Q: The target is a leucine-rich repeat protein from Bacteroides thetaiotaomicron: ANNNRIDSSPFQNCINLKSIVLPPNIFNIALRFLANTKISKILIPKSVGLCDVATFKNCVNLTSIVFEDGGDVPLYVGGDLWLENTQVTILVLPFKTYRIRGYWRRGSNLNTLYVKSTIPPILEHGWGDNPDTCDLYVPIGCKEVYASATNWGSFRTITEYDFDLNPNNVH

The starting nanobody, numbered sequentially like the target, is: EVQLVESGGGLVQAGESLRLSCAASGSISDIGVMGWYRQPPGKQREGVAAISYRGYTKYAESVKGRFAISKANAKNTVYLQMNSLRPEDTAVYYCKVLTRFGRYWGQGTQVTVSS

Predicted structure:
């Protein structure tokens, strides 16, 4: 696996990096992969199975993280500092999202979460921040499943959303 | 990959019933939701009914009280019982299955309700 737990990352010291196109077959986005960069947006390919701890820490211009739908590996996201000091207010997680790790939204500006998964991902910890400020959107038929799933029930609202028929809210 | 086999469509008179079925097979991961969409002539595809893996159901307002969705978990099969059919229910009906890794559509089955 490409899980490197030391501080080295090919791009974490690239403080002037404003854009990047990831390889379409990349599996791991390693620890702090894009930390402290000036990127404004990024596409996460469907091949990715892990978007690791602090990937986007201090990406102060980042407003858009797009997860490509599809693929056949479960997706692990989050971890501590994952969105700290970003400008991401809306996040759309793809239907293959399996686990959201650690205190992933602490220090973030996130207020709207769309989760395409019809089986609630494992949410490792309760929200460390005030989840009363974040609205949750889930697939048609899934409101009750999410409301009763561990750590998911405390969002400010839980609303069913048809991701196939309302494309203007997702990429 | 997942294959969907739909059956049960046809031509019926207003007020009659039909039962659609859709069986999922192949490389099935966890199925989270199964459901039905329809596309009336000249209109966009619309949701009809959905059932979650825990059995919670959702219906379009236009079919509440007339249609019932159910599933047979051991067969990965979803059913749509359509009662009191109206000409406005005429459409191609599509099965949709959402697994952990993807969404899959059936090929569609025609339901025609004559007055």

A: All structures and outcomes here come from computational prediction, not measurement.

Q: What does Tyr53Asp/Leu98Met do to the nanobody?

A: It is predicted to bind far worse than the starting design, our baseline. Tyr53 in CDR2 normally lies against the target's Ile119, Pro120 and Val145, and Leu98 in CDR3 against its Thr118. The variant has no reliable pose, but aspartate plausibly suits that nonpolar patch poorly.

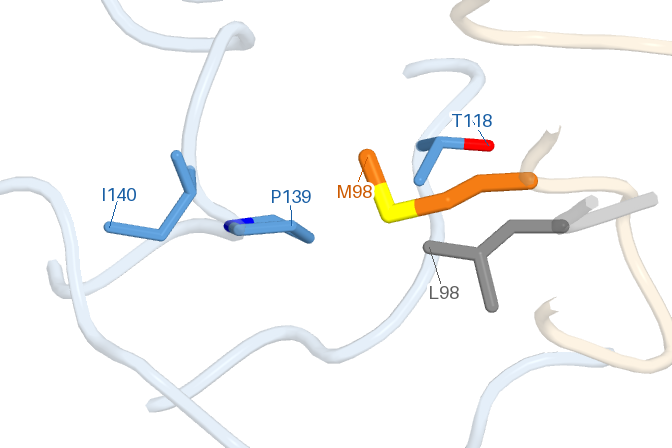
Leu98Met near target Thr118, Pro139 and Ile140, with the old side chain gray, the new orange and target residues blue. Each close-up shows one of several predicted models, with close polar atoms joined by dashes; a bond that most other predictions lack is treated as absent in the text.

Q: And Ile31Tyr/Ser52Phe?

A: Predicted binding is much worse, and the placement uncertain. Ile31 in CDR1 only grazes target Ile119, as Ser52 in CDR2 does target Gly141 and Val145. There may be no room for aromatic rings.

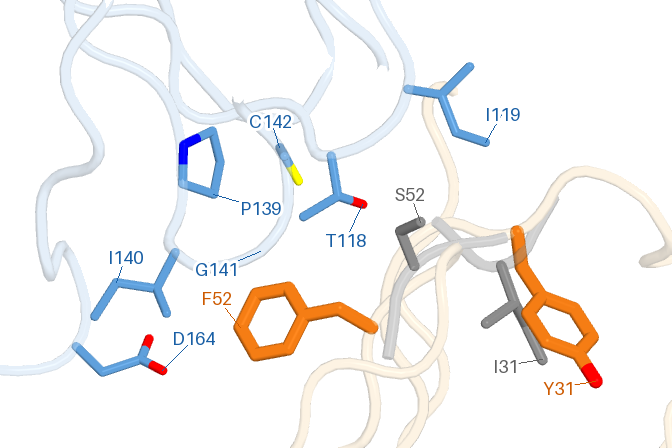
Ile31Tyr and Ser52Phe near target Ile119, Ile140 and Gly141.

Q: How does Ala50Leu/Tyr53Lys fare?

A: Far worse in predicted binding, with no dependable pose. Ala50 in CDR2 just brushes target Ile140. Leucine could crowd that spot, or lysine could be a poor substitute for the Tyr53 ring.

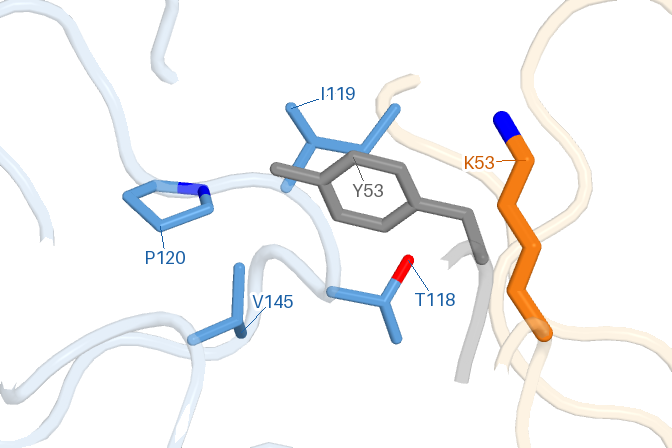
Tyr53Lys beside target Ile119, Pro120 and Val145.

Q: What about Ser52Ala/Arg54Leu?

A: This variant is predicted to bind worse. Both CDR2 positions keep their contacts, with Leu54 resting on target Val145 as arginine does. Framework Tyr37 loses its packing against target Leu165, which may signal a shift in the fit.

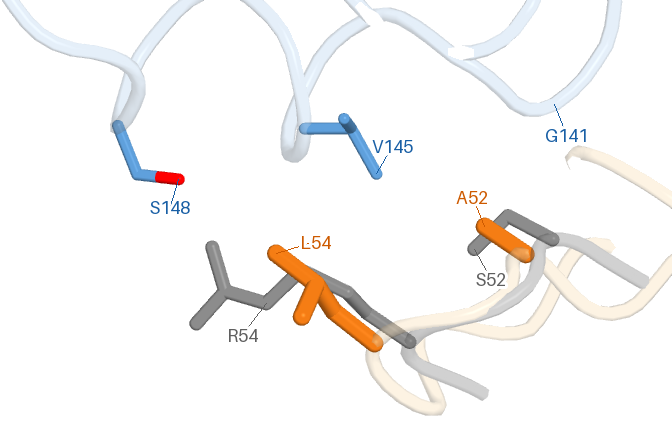
Ser52Ala and Arg54Leu near target Gly141, Val145 and Ser148.

Q: What follows from Gly32Ser/Arg103Leu?

A: Predicted binding becomes far worse, and no trustworthy pose emerges. In the baseline, Gly32 in CDR1 skims target Thr118 and Ile119, while Arg103 in CDR3 forms a salt bridge with target Asp164. Leucine cannot supply that charge, and serine may crowd the loop.

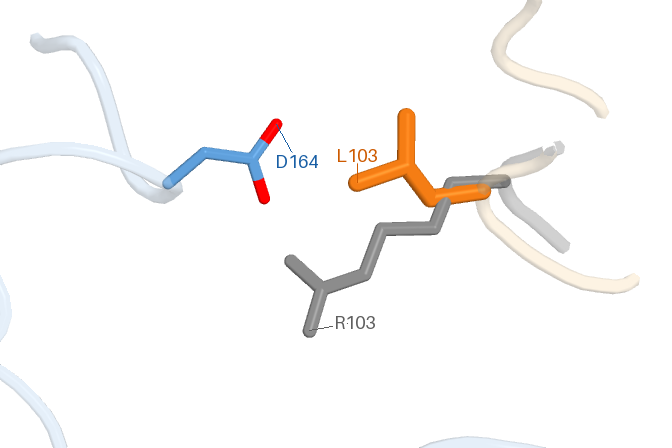
Arg103Leu beside target Asp164, overlaid on the baseline pose.

Q: And Tyr53Ser/Lys96Asn?

A: It is predicted to bind much worse, with its position unresolved. Serine is probably too small to cover Tyr53's patch, and neutral asparagine cannot reproduce the salt bridge from the nanobody's Lys96, in CDR3, to target Asp164. Either loss could matter.

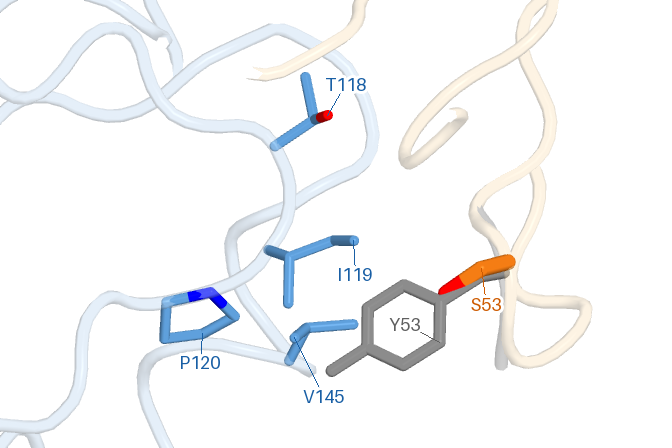
Tyr53Ser near target Ile119, Pro120 and Val145, overlaid on the baseline pose.

Q: What happens with Val33Met/Phe101Leu?

A: The prediction is for worse binding. Baseline Val33 in CDR1 rests on target Thr118, and Phe101 in CDR3 on target Asp72, Pro74 and Lys96. A longer methionine or the missing ring could disturb the fit, but the pose is too uncertain to tell.

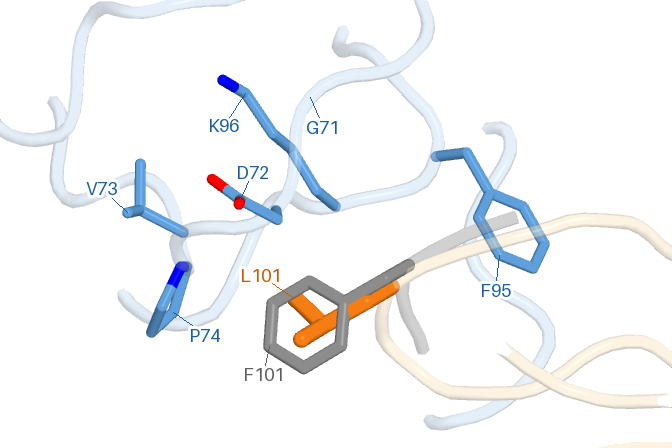
Phe101Leu near target Asp72, Pro74 and Lys96.

Q: How about Tyr56Trp/Arg103Glu?

A: Far worse binding is predicted, without a credible pose. Tyr56 in CDR2 normally leans on the target's helical Glu144 and Val145, where tryptophan may be too bulky. Glutamate at 103 would replace attraction to target Asp164 with repulsion.

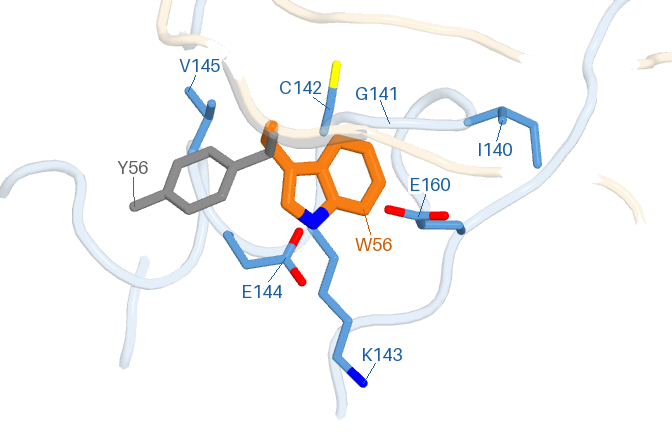
Tyr56Trp near target Glu144 and Val145, overlaid on the baseline pose.

Q: And Tyr56Leu/Arg100Lys?

A: The pair is predicted to bind far worse and cannot be placed reliably. Baseline Arg100 in CDR3 packs against target Tyr98 and Ile119 and makes a backbone hydrogen bond to target Lys96. Lysine keeps the charge, so arginine's shape, the Tyr56 ring or both may matter.

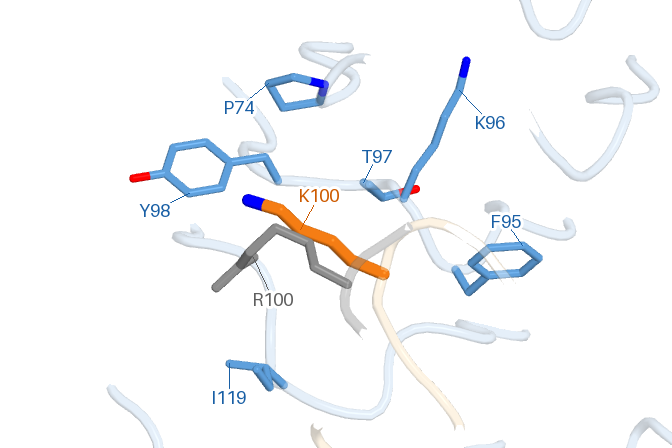
Arg100Lys near target Lys96, Tyr98 and Ile119, overlaid on the baseline pose.

Q: What does Val33Ala/Phe101Tyr give?

A: Worse predicted binding, with an unsettled pose. Alanine offers target Thr118 less surface, and tyrosine adds a hydroxyl that may not fit near target Pro74. Their effects cannot be separated.

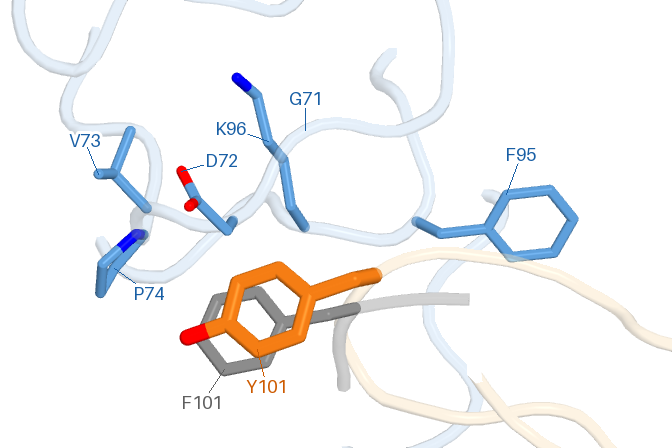
Phe101Tyr near target Asp72, Pro74 and Lys96.

Q: What about Arg54Lys/Lys58His?

A: This variant is predicted to bind better and becomes the baseline. Lys54 keeps the packing on target Val145. At CDR2 position 58, histidine stays against target Ile140 and replaces lysine's salt bridge to target Glu160 with a hydrogen bond. A compact polar ring may suit that spot, though neither substitution can take sole credit.

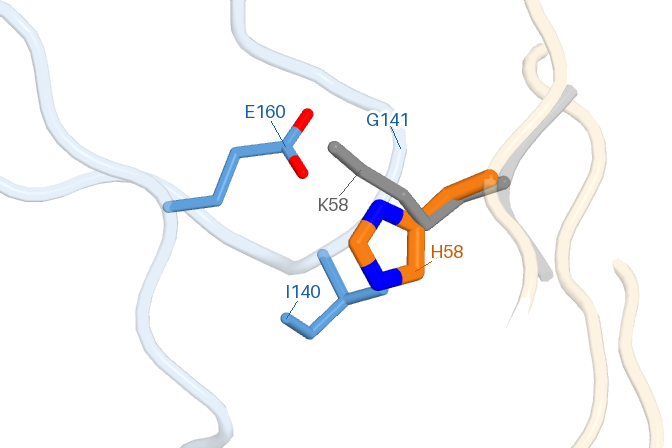
Lys58His beside target Ile140, Gly141 and Glu160.

Q: From there, how does Tyr53Thr/Gly102Ile fare?

A: Much worse, by predicted binding. Thr53 makes no lasting contact where tyrosine covers target Ile119 and Val145, while Ile102 in CDR3, like glycine, only grazes target Phe95. Arg103 gains a salt bridge to target Asp69, but Asp30, Lys54 and Phe101 lose packing on target Ile119, Val145 and Asp72 respectively, suggesting a wider loosening.

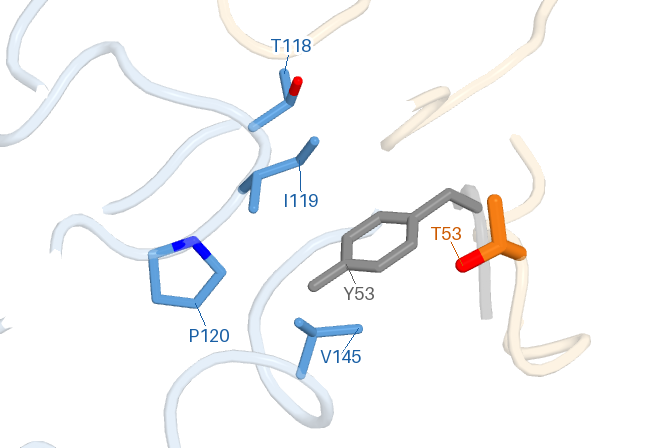
Tyr53Thr near target Ile119, Pro120 and Val145.

Q: And Ser52Asp/Phe101Trp?

A: It is predicted to bind far worse, with no convincing pose. Aspartate brings charge near target Gly141 and Val145, and tryptophan may overfill Phe101's site on target Asp72, Val73, Pro74 and Lys96.

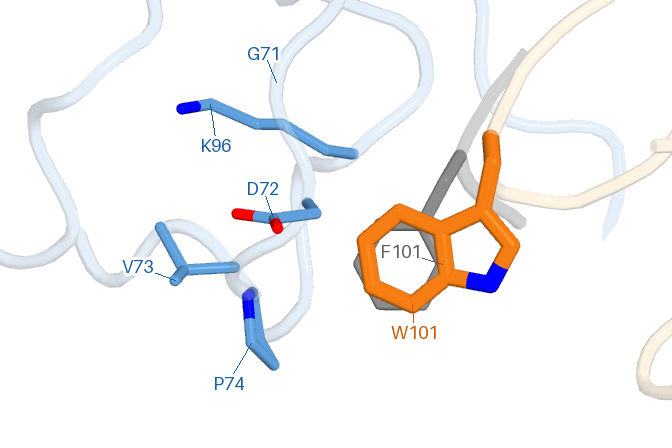
Phe101Trp near target Asp72, Val73, Pro74 and Lys96.

Q: What does Ile28Val/Leu98Asp do?

A: Predicted binding is better, so both substitutions carry forward into a new baseline. Position 28 in CDR1 has no stable target contact before or after. Asp98 still packs against target Thr118 but sits near the like charge of target Asp164, and the nanobody's Asp30 loses its packing on target Ile119. These contacts do not explain the gain.

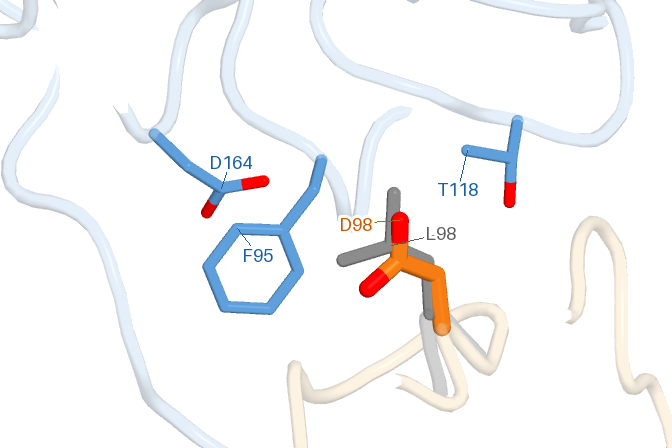
Leu98Asp near target Phe95, Thr118 and Asp164.

Q: How about Tyr56Thr/Phe101Leu?

A: The variant is predicted to bind much worse. Thr56 merely brushes target Gly141 and Glu144, losing Val145, and Leu101 holds target Pro74 and Lys96 but not Asp72 or Val73. Asp98 and Arg103 pick up target Phe95, yet Tyr37 loses its hydrogen bond to target Asp162 and its packing there and on Leu165. The smaller side chains seem unable to replace the rings.

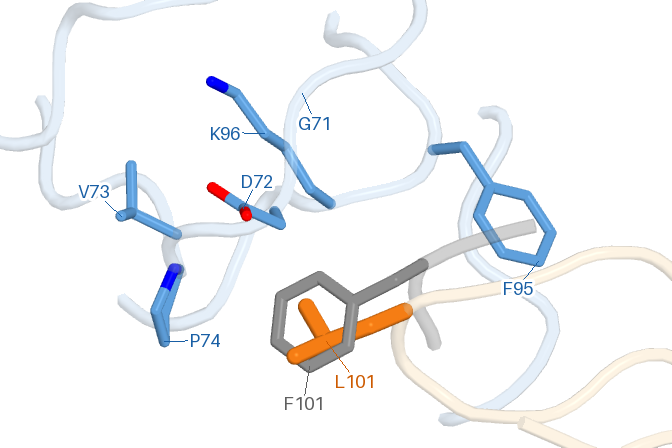
Phe101Leu beside target Asp72, Val73, Pro74 and Lys96.

Q: And Tyr53Arg/Phe101Leu?

A: Predicted binding is far worse. Arg53 only skims target Ile119, giving up Pro120 and Val145, and Lys54 also comes off Val145. Leu101 again keeps just target Pro74 and Lys96. Arginine's length apparently cannot stand in for a flat ring.

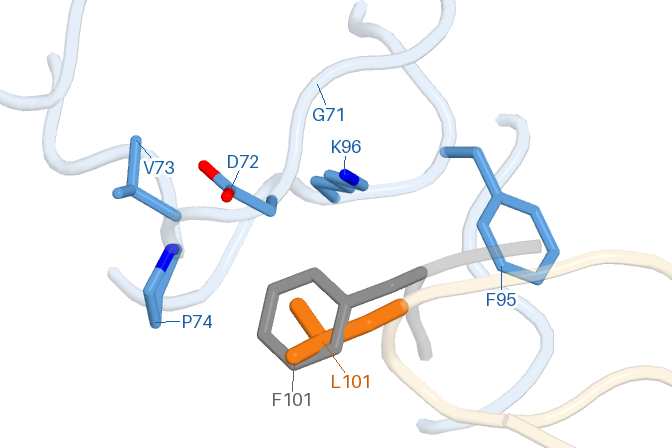
Phe101Leu with target residues Asp72, Val73, Pro74 and Lys96.

Q: What comes of Asp30Ser/Gly32Thr?

A: It is predicted to bind far worse. In CDR1, Ser30 loses aspartate's faint contact with target Ile119, while Thr32 goes beyond glycine's light touch, packing on target Thr118 and Ile119 and hydrogen-bonding to Thr118. However, Tyr53 loses target Pro120, and Phe101 loses target Val73 and Pro74. The added bulk may displace those rings, so a new hydrogen bond need not help overall.

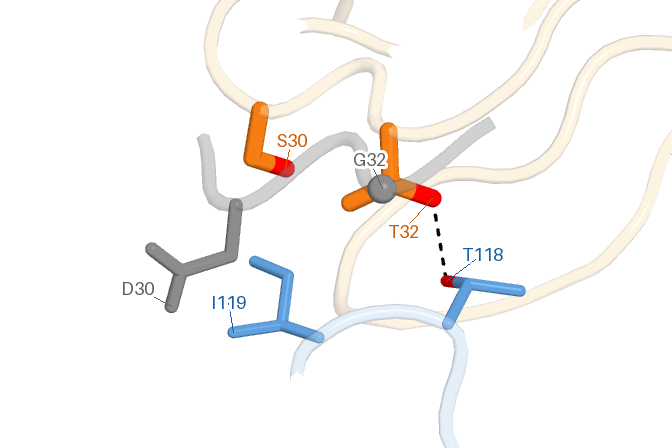
Asp30Ser and Gly32Thr near target Thr118 and Ile119.

Q: Which design is best overall?

A: The one carrying Ile28Val/Arg54Lys/Lys58His/Leu98Asp. It is predicted to bind far better than the start, with moderate confidence in its interface: EVQLVESGGGLVQAGESLRLSCAASGSVSDIGVMGWYRQPPGKQREGVAAISYKGYTHYAESVKGRFAISKANAKNTVYLQMNSLRPEDTAVYYCKVDTRFGRYWGQGTQVTVSS

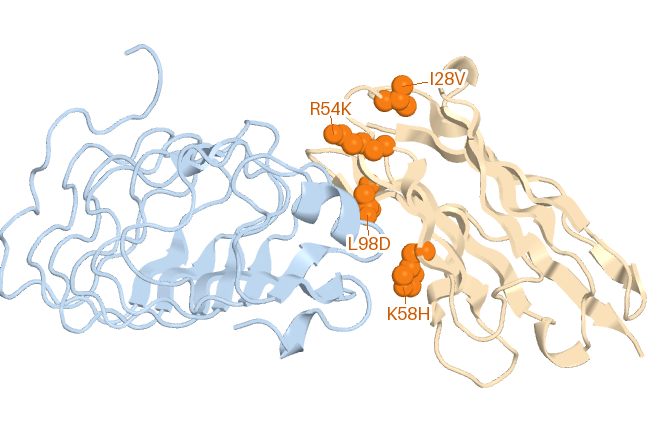
The final complex, target pale blue and nanobody pale orange, with side chains that differ from the start as orange spheres.

Q: What does this target want from a binder?

A: The predictions favor keeping the aromatic rings: Tyr53 on target Ile119, Pro120 and Val145, Tyr56 on target Glu144 and Val145, and Phe101 on the target's Asp72 to Pro74 loop and Lys96. Val33 against target Thr118 and Arg100 against target Tyr98 and Ile119 add packing.

The target's acidic residues are met by positive or hydrogen-bonding partners. The nanobody's Lys96 and Arg103 pair with Asp164, where framework Trp105 also packs, while Tyr37 bonds to Asp162 and His58 to Glu160. Lys54 with His58, and Val28 with Asp98, are favored as pairs.

The predictions argue against replacing the rings at 53, 56 and 101, removing positive charge at 96 or 103, or enlarging the small residues at 32, 50, 52 and 102. Since all substitutions come in pairs, each single-position preference remains an inference.